Biochemist: The target is peptidyl-prolyl cis-trans isomerase C: MFGWNKKKKTASARHILVSDREQCEALKAVIEAGADFAEVAKQHSTCPSGKNGGDLGSFRERQMVKEFNDVVFSAELHKVHGPVKTQFGYHLIEITERSTDK

The starting nanobody, numbered sequentially like the target, is: QVKLEESGGGLVQAGGSLRLSCAASERSDDIAAMAWFRQAPGAEREFVAVIQIIGGSTYYADSVKGRFTISRDNAKVTVYLQMNNLKREDTAVYFCAVALVYNDFRKPEDYDYWGQGTQVTVSS

In silico complex, binder last:
């Protein structure tokens, strides 16, 4: 398991994917007001990852769609970002780990 | 280098179903997306469906939405295309494709590796 590949940026994140922008904004607001991100993901996310609280595990830079990727590899860790629009819909994203921050 | 092998094509009557399979080589760590395209005689290759490997998000061409389902086998890098309620306009050679990095998954030029294709023929 030696994962010290400093040649490639990696990150870990969780997300919630919905098809409606207003729903996405409402879900962000309830999470910011204290709702549990993972439970909101289980109840509302249209992505299969929603069943695991939106957890995407670890992935490489440019492995996700561009708009998602750009947020994950630039934005502040441990904060909910979004709505982020992609071809899949609207995302709320929380970055839990990024190789350049370790 | 990723090698792709499609199977499951054939002749089917309108209203019927087929399931296509595409097996990728054991380089799954580098794959961003796997997709199906199709090409009818005299036409350009057109996007059918894509699955983003991380997270499993899917996207479909409007012409197949609600009738086709893309899915994958987590144990191997294999994708499937379940095609239901087939129509004569679905007749085409179906190609599996792999992208190693994201661009626009709907464009053929954004895919790095392609299968040889499998024929699907829908008769009335």
């Amino acid at each position: 398991m030696f994962g010290w590949n400093k040649k490639k940026k990696t990150a870990s994140a969780r997300h919630i994917l919905v098809s409606d922008r207003e729903q996405c904004e409402a879900l962000k607001a309830v999470i910011e007001a204290g709702a549990d991100f993972a439970e909101v993901a289980k109840q509302h996310s249209t992505c299969p990852s929603g069943k695991n609280g939106g957890d995407l595990g670890s992935f490489r830079e440019r492995q996700m769609v561009k708009e998602f990727n750009d947020v994950v590899f630039s934005a502040e860790l441990h904060k909910v970002h979004g709505p982020v629009k992609t071809q899949f819909g609207y995302h709320l994203i929380e970055i839990t780990e990024r190789s350049t921050d370790k | 280098q990723v090698k792709l092998e499609e199977s499951g094509g054939g002749l089917v009557q309108a209203g019927g179903s087929l399931r296509l399979s595409c097996a990728a080589s054991e380089r799954s760590d580098d794959i961003a997306a796997m997709a199906w395209f199709r090409q009818a005689p005299g036409a350009e290759r057109e996007f059918v469906a894509v699955i983003q490997i991380i997270g499993g998000s899917t996207y479909y061409a409007d012409s197949v939405k609600g009738r086709f389902t893309i899915s994958r086998d987590n144990a191997k890098v294999t994708v499937y295309l379940q095609m239901n309620n087939l129509k004569r306009e679905d007749t085409a050679v179906y190609f599996c494709a792999v992208a190693l990095v994201y661009n626009d998954f709907r464009k053929p030029e954004d895919y790095d590796y392609w299968g040889q294709g499998t024929q699907v023929t829908v008769s009335s």

Structural biologist: All structures and binding effects here are computed, not measured, and may be mistaken.

Biochemist: What does Ile31Thr + Gly55Ser + Ser57Trp do to the nanobody?

Structural biologist: The modelled interface deteriorates sharply, leaving no reliable pose. Originally, Ile31 makes a backbone hydrogen bond to the target's Gln63, Gly55 skims its Cys47 and Leu56, and Ser57 rests against its Phe88. Tryptophan may be too bulky there, but the changes cannot be separated.

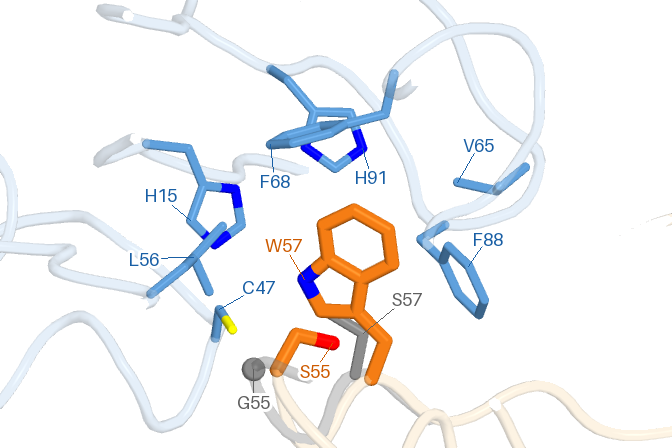
Ser57Trp and Gly55Ser near the target's Cys47, Leu56 and Phe88, with old side chains gray, new ones orange and target residues blue. Throughout, dashed lines are the polar contacts of just the one model drawn; a bond that most other predictions lack is treated as absent in the text.

Biochemist: How about Asp29Trp + Asp30Trp + Ile31Gln, all in CDR1?

Structural biologist: This candidate comes out far behind in the prediction, without a credible placement. Asp30 forms a salt bridge with the target's Arg60, and Asp29 lies nearby. Exchanging both acids for large neutral rings plausibly suits that positive charge poorly.

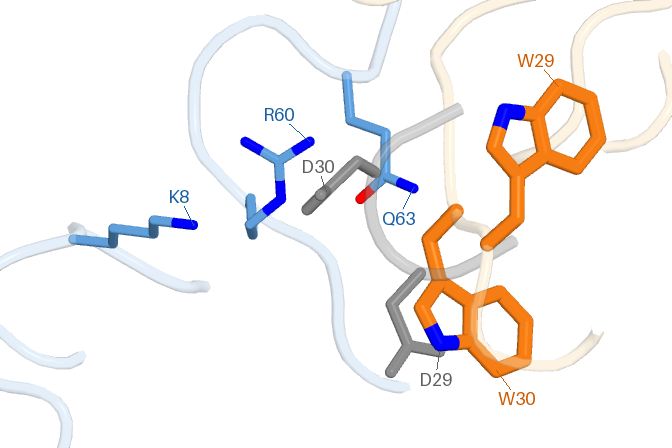
Asp30Trp and Asp29Trp, overlaid on the earlier pose, near the target's Arg60 and Gln63.

Biochemist: And Gln52Ala alone, in CDR2?

Structural biologist: It is predicted to impair binding severely, and no dependable pose emerges. Gln52 lies against the target's Met64 and Phe88 and hydrogen-bonds to the backbone of its Val65. Alanine lacks both the reach and the amide, which probably explains the loss.

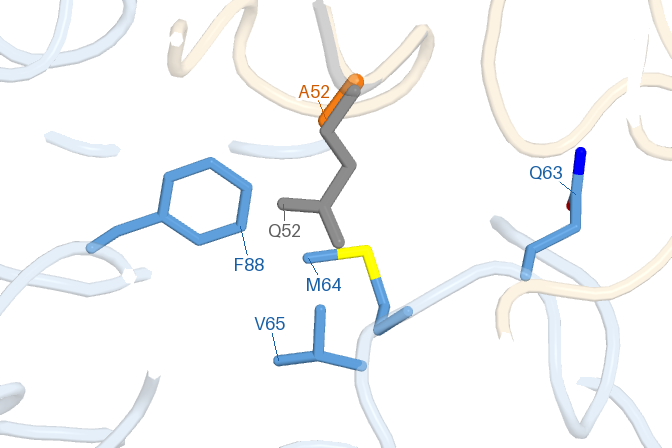
Gln52Ala beside the target's Met64, Val65 and Phe88.

Biochemist: What happens with Asp30His + Ala99Gly + Tyr102Leu + Asn103Gly?

Structural biologist: It underperforms badly in silico, with no settled binding mode. Tyr102, in CDR3, pairs backbone to backbone with the target's Arg62, covers its Met64, Val65 and Lys66, and hydrogen-bonds to its Gln87. Leucine offers less surface and no hydroxyl. The salt bridging aspartate also goes, and the glycines may loosen CDR3.

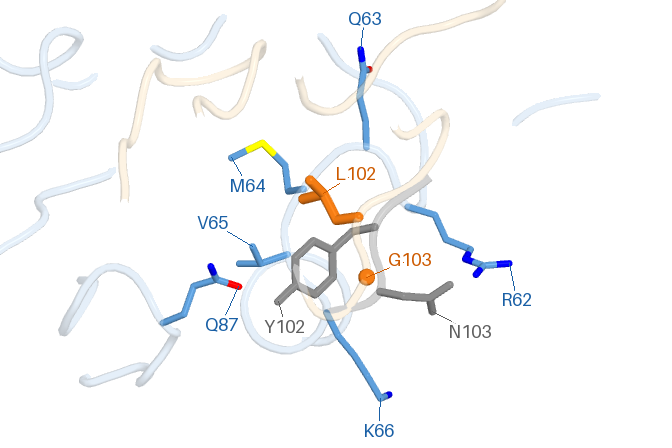
Tyr102Leu and Asn103Gly, superimposed on the earlier pose, along the target's Arg62 to Lys66 and Gln87.

Biochemist: Where does Ser57Asp + Tyr102Trp + Phe105Arg land?

Structural biologist: Behind the starting design in the prediction, and in a shifted pose. Trp102 sits against the target's His15, Cys47, Leu56, Met64 and Phe88, its backbone now pairing with Gln63. Asp57 leaves the target's Phe88, while Arg105 bonds to that residue's backbone and gives up phenylalanine's contact with Val65. The nanobody's Asp30 salt bridge disappears, and the new contacts apparently do not compensate.

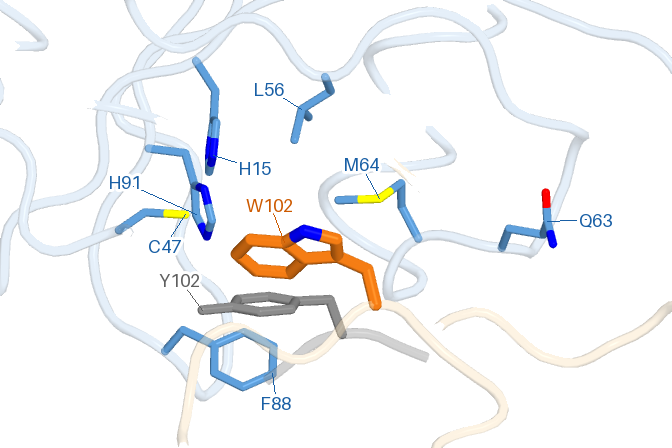
Tyr102Trp, with the old binder laid onto the new pose, among the target's His15, Cys47, Leu56, Met64 and Phe88.

Biochemist: What about Gln52Arg?

Structural biologist: It is expected to reduce affinity greatly, and the complex has no trustworthy pose. Arginine brings length and charge to the spot between the target's Met64 and Phe88. Since alanine also fares poorly, glutamine's size and neutral amide seem well matched to it.

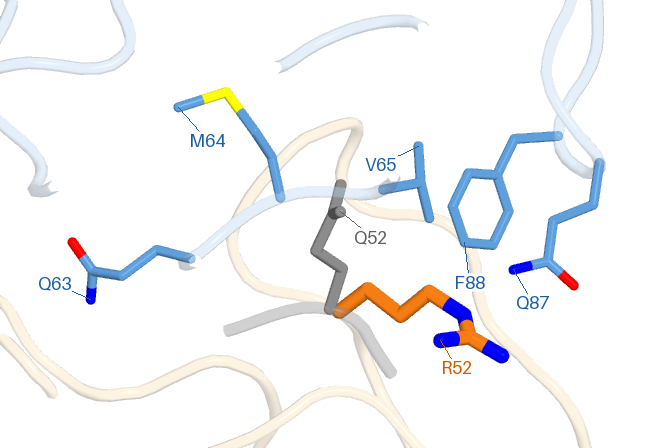
Gln52Arg near the target's Met64, Val65 and Phe88.

Biochemist: And Ile31Leu, in CDR1?

Structural biologist: The modelled interface improves, making this the best design so far. Leucine keeps isoleucine's backbone hydrogen bond to the target's Gln63, so that contact does not explain the gain. Moving the side-chain branch away from the backbone may help the loop settle.

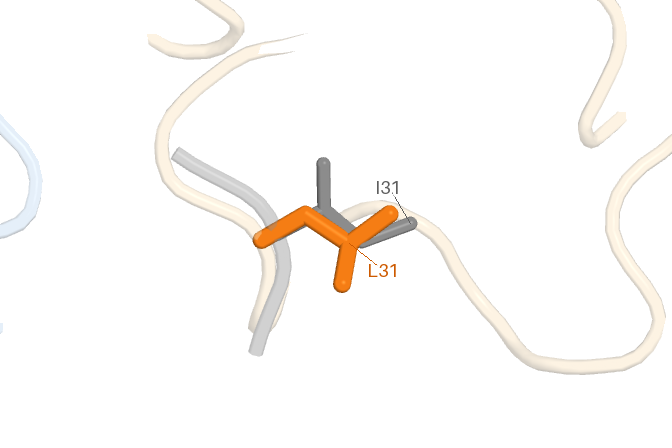
Ile31Leu, with no target residue close enough to be drawn.

Biochemist: With Leu31 kept, how does Asp29Asn + Ile54Glu + Tyr102Ile + Phe105Trp fare?

Structural biologist: It falls far behind in the prediction and cannot be placed with confidence. Ile54 nestles among the target's Leu56, Phe59, Gln63 and Met64, a largely nonpolar patch where burying glutamate should be costly. The Tyr102 ring is lost too, while Asp29's backbone bond to the target's Gln63 and Phe105's contact with its Gln87 may be disturbed.

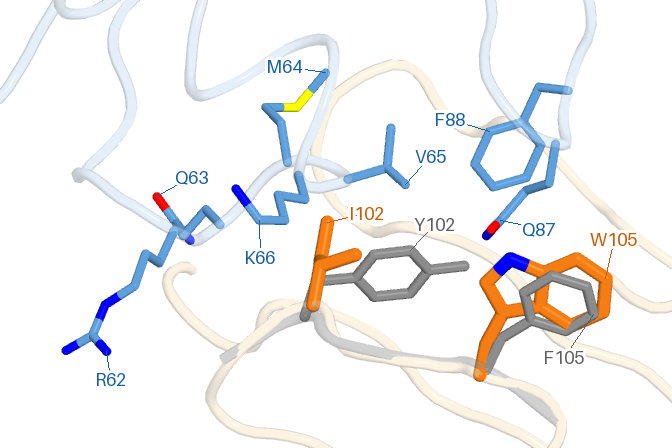
Tyr102Ile and Phe105Trp, overlaid on the earlier pose, near the target's Arg62 to Lys66, Gln87 and Phe88.

Biochemist: What does Gly55Leu do by itself?

Structural biologist: It is predicted to impair binding substantially. Where glycine only grazes the surface, leucine presses on the target's Leu56 and Met64. However, the nanobody's Gln52 loses its bond to the target's Val65 backbone, and Tyr59 comes away from the target's Gln87 and Phe88. The added bulk seems to displace its neighbours.

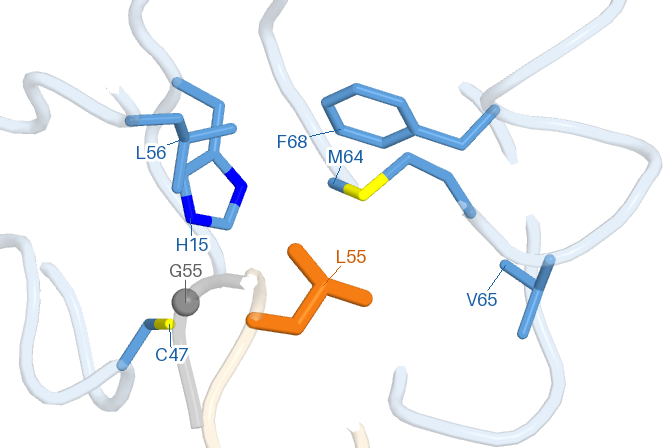
Gly55Leu beside the target's Cys47, Leu56 and Met64.

Biochemist: How does Ile54Leu + Ser57His + Leu100Phe compare?

Structural biologist: It heavily underperforms the best design so far in silico, yielding no convincing pose. Leucine reshapes Ile54's fit against the target's Leu56, Phe59 and Met64, histidine puts a polar ring by its Phe88, and phenylalanine enlarges a residue that only brushes its Arg62. Any of these could be responsible.

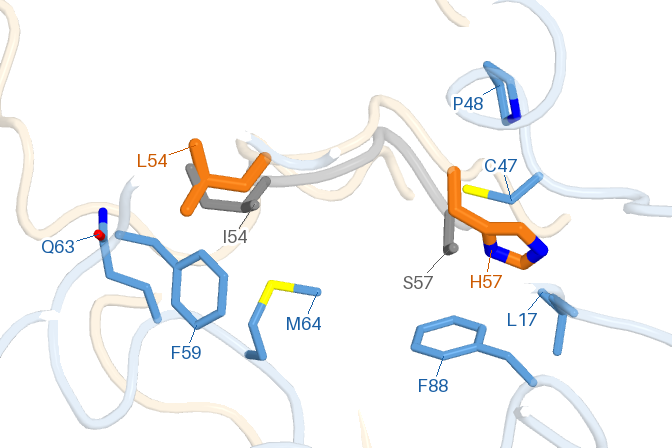
Ile54Leu and Ser57His near the target's Cys47, Phe59, Met64 and Phe88.

Biochemist: And Asp104Pro, in CDR3?

Structural biologist: The modelled interface deteriorates drastically, with no reliable arrangement left. Asp104 has no lasting contact with the target, so the cause is unclear. Proline restricts the backbone and might distort the loop carrying Tyr102.

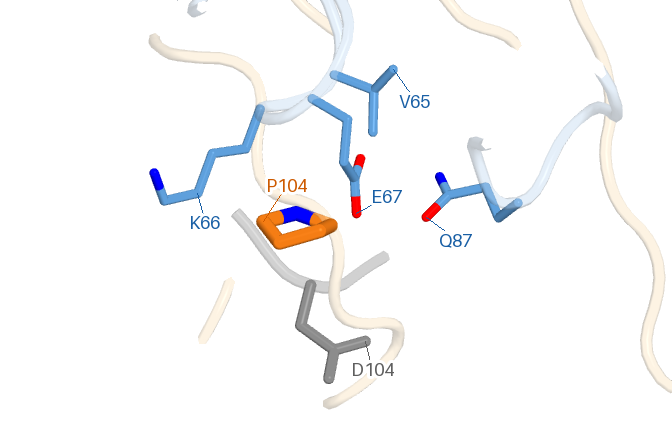
Asp104Pro, laid onto the earlier pose, near the target's Val65, Lys66, Glu67 and Gln87.

Biochemist: What comes of Ala32Gln?

Structural biologist: A large drop in predicted binding, and no credible pose. Alanine sits directly against the target's Gln63, so there is probably too little room for a long side chain.

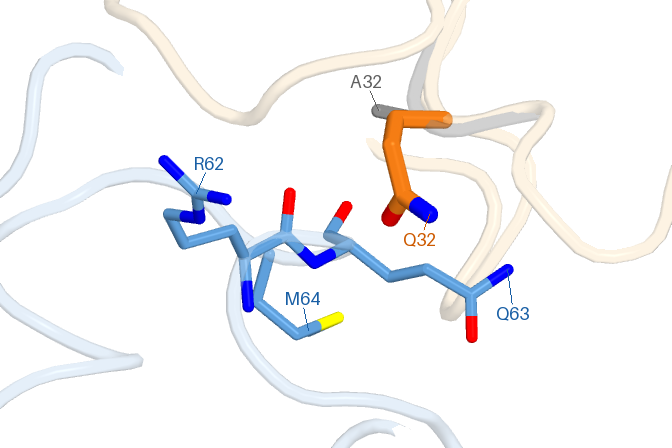
Ala32Gln, superimposed on the earlier pose, by the target's Arg62, Gln63 and Met64.

Biochemist: What about Ala32Ser + Ser57Leu + Tyr59Ile?

Structural biologist: This candidate is expected to enhance affinity and becomes the best design so far. Ser32 stays against the target's Gln63 and adds a hydrogen bond to its backbone. Leu57 extends beyond the target's Phe88 to its Leu17 and Cys47, a nonpolar surface suited to leucine. Ile59 preserves tyrosine's contacts with the target's Gln87 and Phe88. All are carried forward, though their individual shares are unknown.

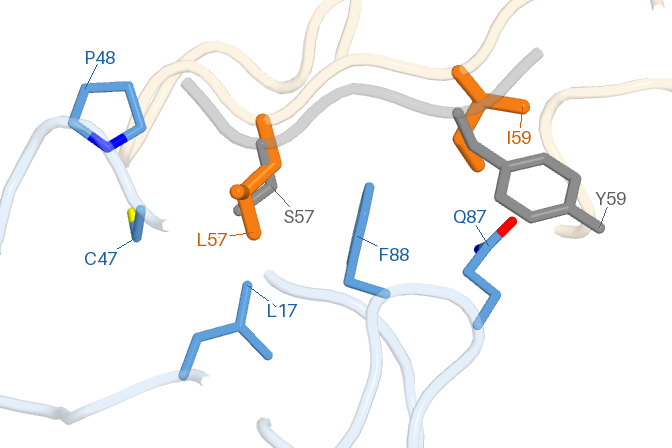
Ser57Leu and Tyr59Ile with the target's Leu17, Cys47, Gln87 and Phe88.

Biochemist: On that background, what does Gln52Ala + Gly55Leu + Asp104Pro do?

Structural biologist: It comes out behind in the prediction, though it holds a pose. Leu55 meets the target's Leu56, Met64 and Phe88, and Pro104 grazes its Gln87. Ala52 retains the target's Phe88 but loses Met64 and the bond to Val65. The nanobody's Ile54 leaves the target's Leu56, and Tyr102 gains a bond to the target's Gln87 while lying less closely on its Arg62 and Asn69. Those losses may outweigh the new packing.

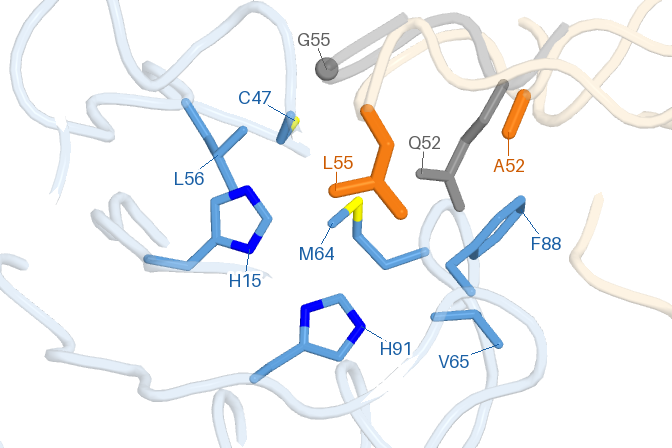
Gly55Leu and Gln52Ala among the target's Leu56, Met64, Val65 and Phe88.

Biochemist: And Ser28Thr + Gly55Leu + Val101Ala + Phe105Tyr?

Structural biologist: It outperforms the best design so far in silico and takes its place. Leu55 again covers the target's Leu56, Met64 and Phe88, while the retained Gln52 gains a bond to the target's Gln63 backbone. Leu57 loses the target's Leu17, Ala101 and Tyr105 loosen the earlier contacts with its Arg62 and Val65, and position 28 still makes no steady contact. Leu55 may fit better with Gln52 present and positions 57 and 59 remodelled, but it cannot be credited alone.

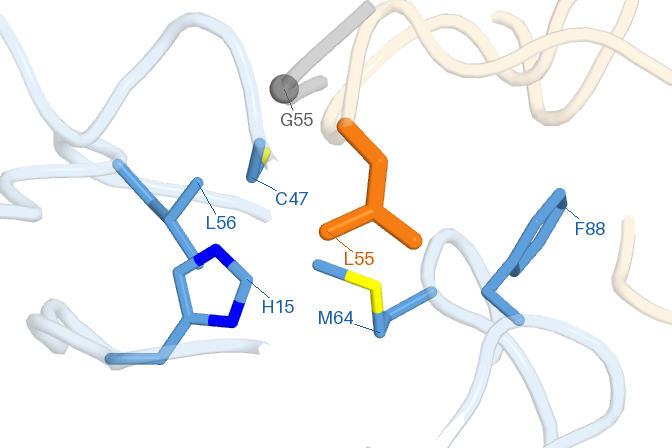
Gly55Leu against the target's Leu56, Met64 and Phe88.

Biochemist: From there, what does Leu57Ile do?

Structural biologist: The modelled interface deteriorates markedly. Isoleucine keeps the target's Cys47 and Phe88 but misses its Pro48, and the nanobody's Ile59 loses the target's Gln87. Leu55 gains contact with the target's Cys47 and Asn103 a backbone bond to its Gln87, apparently without compensating. Side-chain shape seems to matter here, and Leu57 stays.

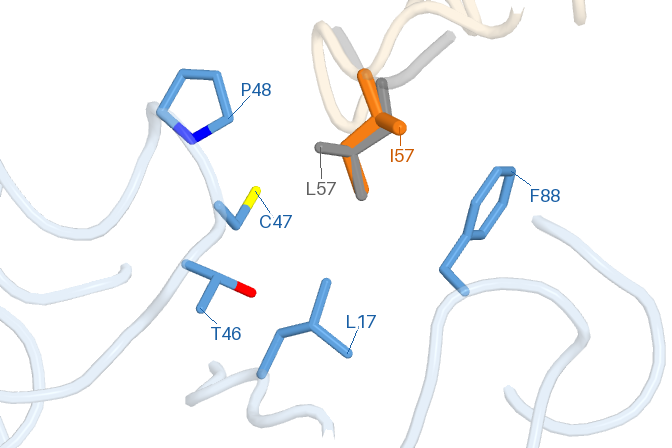
Leu57Ile beside the target's Cys47, Pro48 and Phe88.

Biochemist: Which design is best overall?

Structural biologist: The one with Ser28Thr + Ile31Leu + Ala32Ser + Gly55Leu + Ser57Leu + Tyr59Ile + Val101Ala + Phe105Tyr. It comes out far ahead of the start in the prediction, with a confidently modelled interface: QVKLEESGGGLVQAGGSLRLSCAASERTDDLSAMAWFRQAPGAEREFVAVIQIILGLTIYADSVKGRFTISRDNAKVTVYLQMNNLKREDTAVYFCAVALAYNDYRKPEDYDYWGQGTQVTVSS

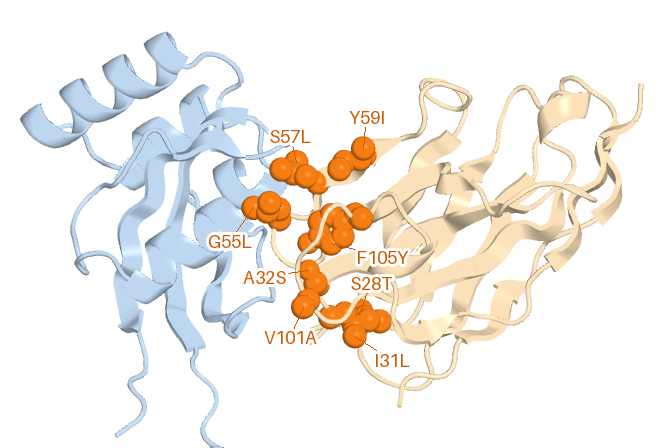
The final complex, with the target pale blue, the nanobody pale orange and side chains that differ from the start as orange spheres.

Biochemist: So what does this target want from a binder?

Structural biologist: The predictions favor nonpolar packing beside a set of backbone hydrogen bonds. In CDR2, aliphatic Ile54, Leu55, Leu57 and Ile59 cover the target's Cys47, Pro48, Leu56, Phe59, Met64 and Phe88, although Leu55 appears only in a favored design once its surroundings have changed. Position 52 suits glutamine, which can touch the target's Phe88 and bond to nearby backbone.

In CDR1, the backbone of Asp29, Asp30 and Leu31 engages the target's Arg60 and Gln63, and position 32 suits a small residue such as serine. In CDR3, Leu100 makes a backbone bond to the target's Arg60, and every favored design keeps Tyr102 along its Arg62 to Lys66 stretch.

The predictions argue against alanine or arginine at binder position 52, glutamine at 32, isoleucine at 57 and proline at 104. Charge at 54 or 57, bulky rings in CDR1 and replacing Tyr102 also look unfavorable, though that evidence comes only from combined changes.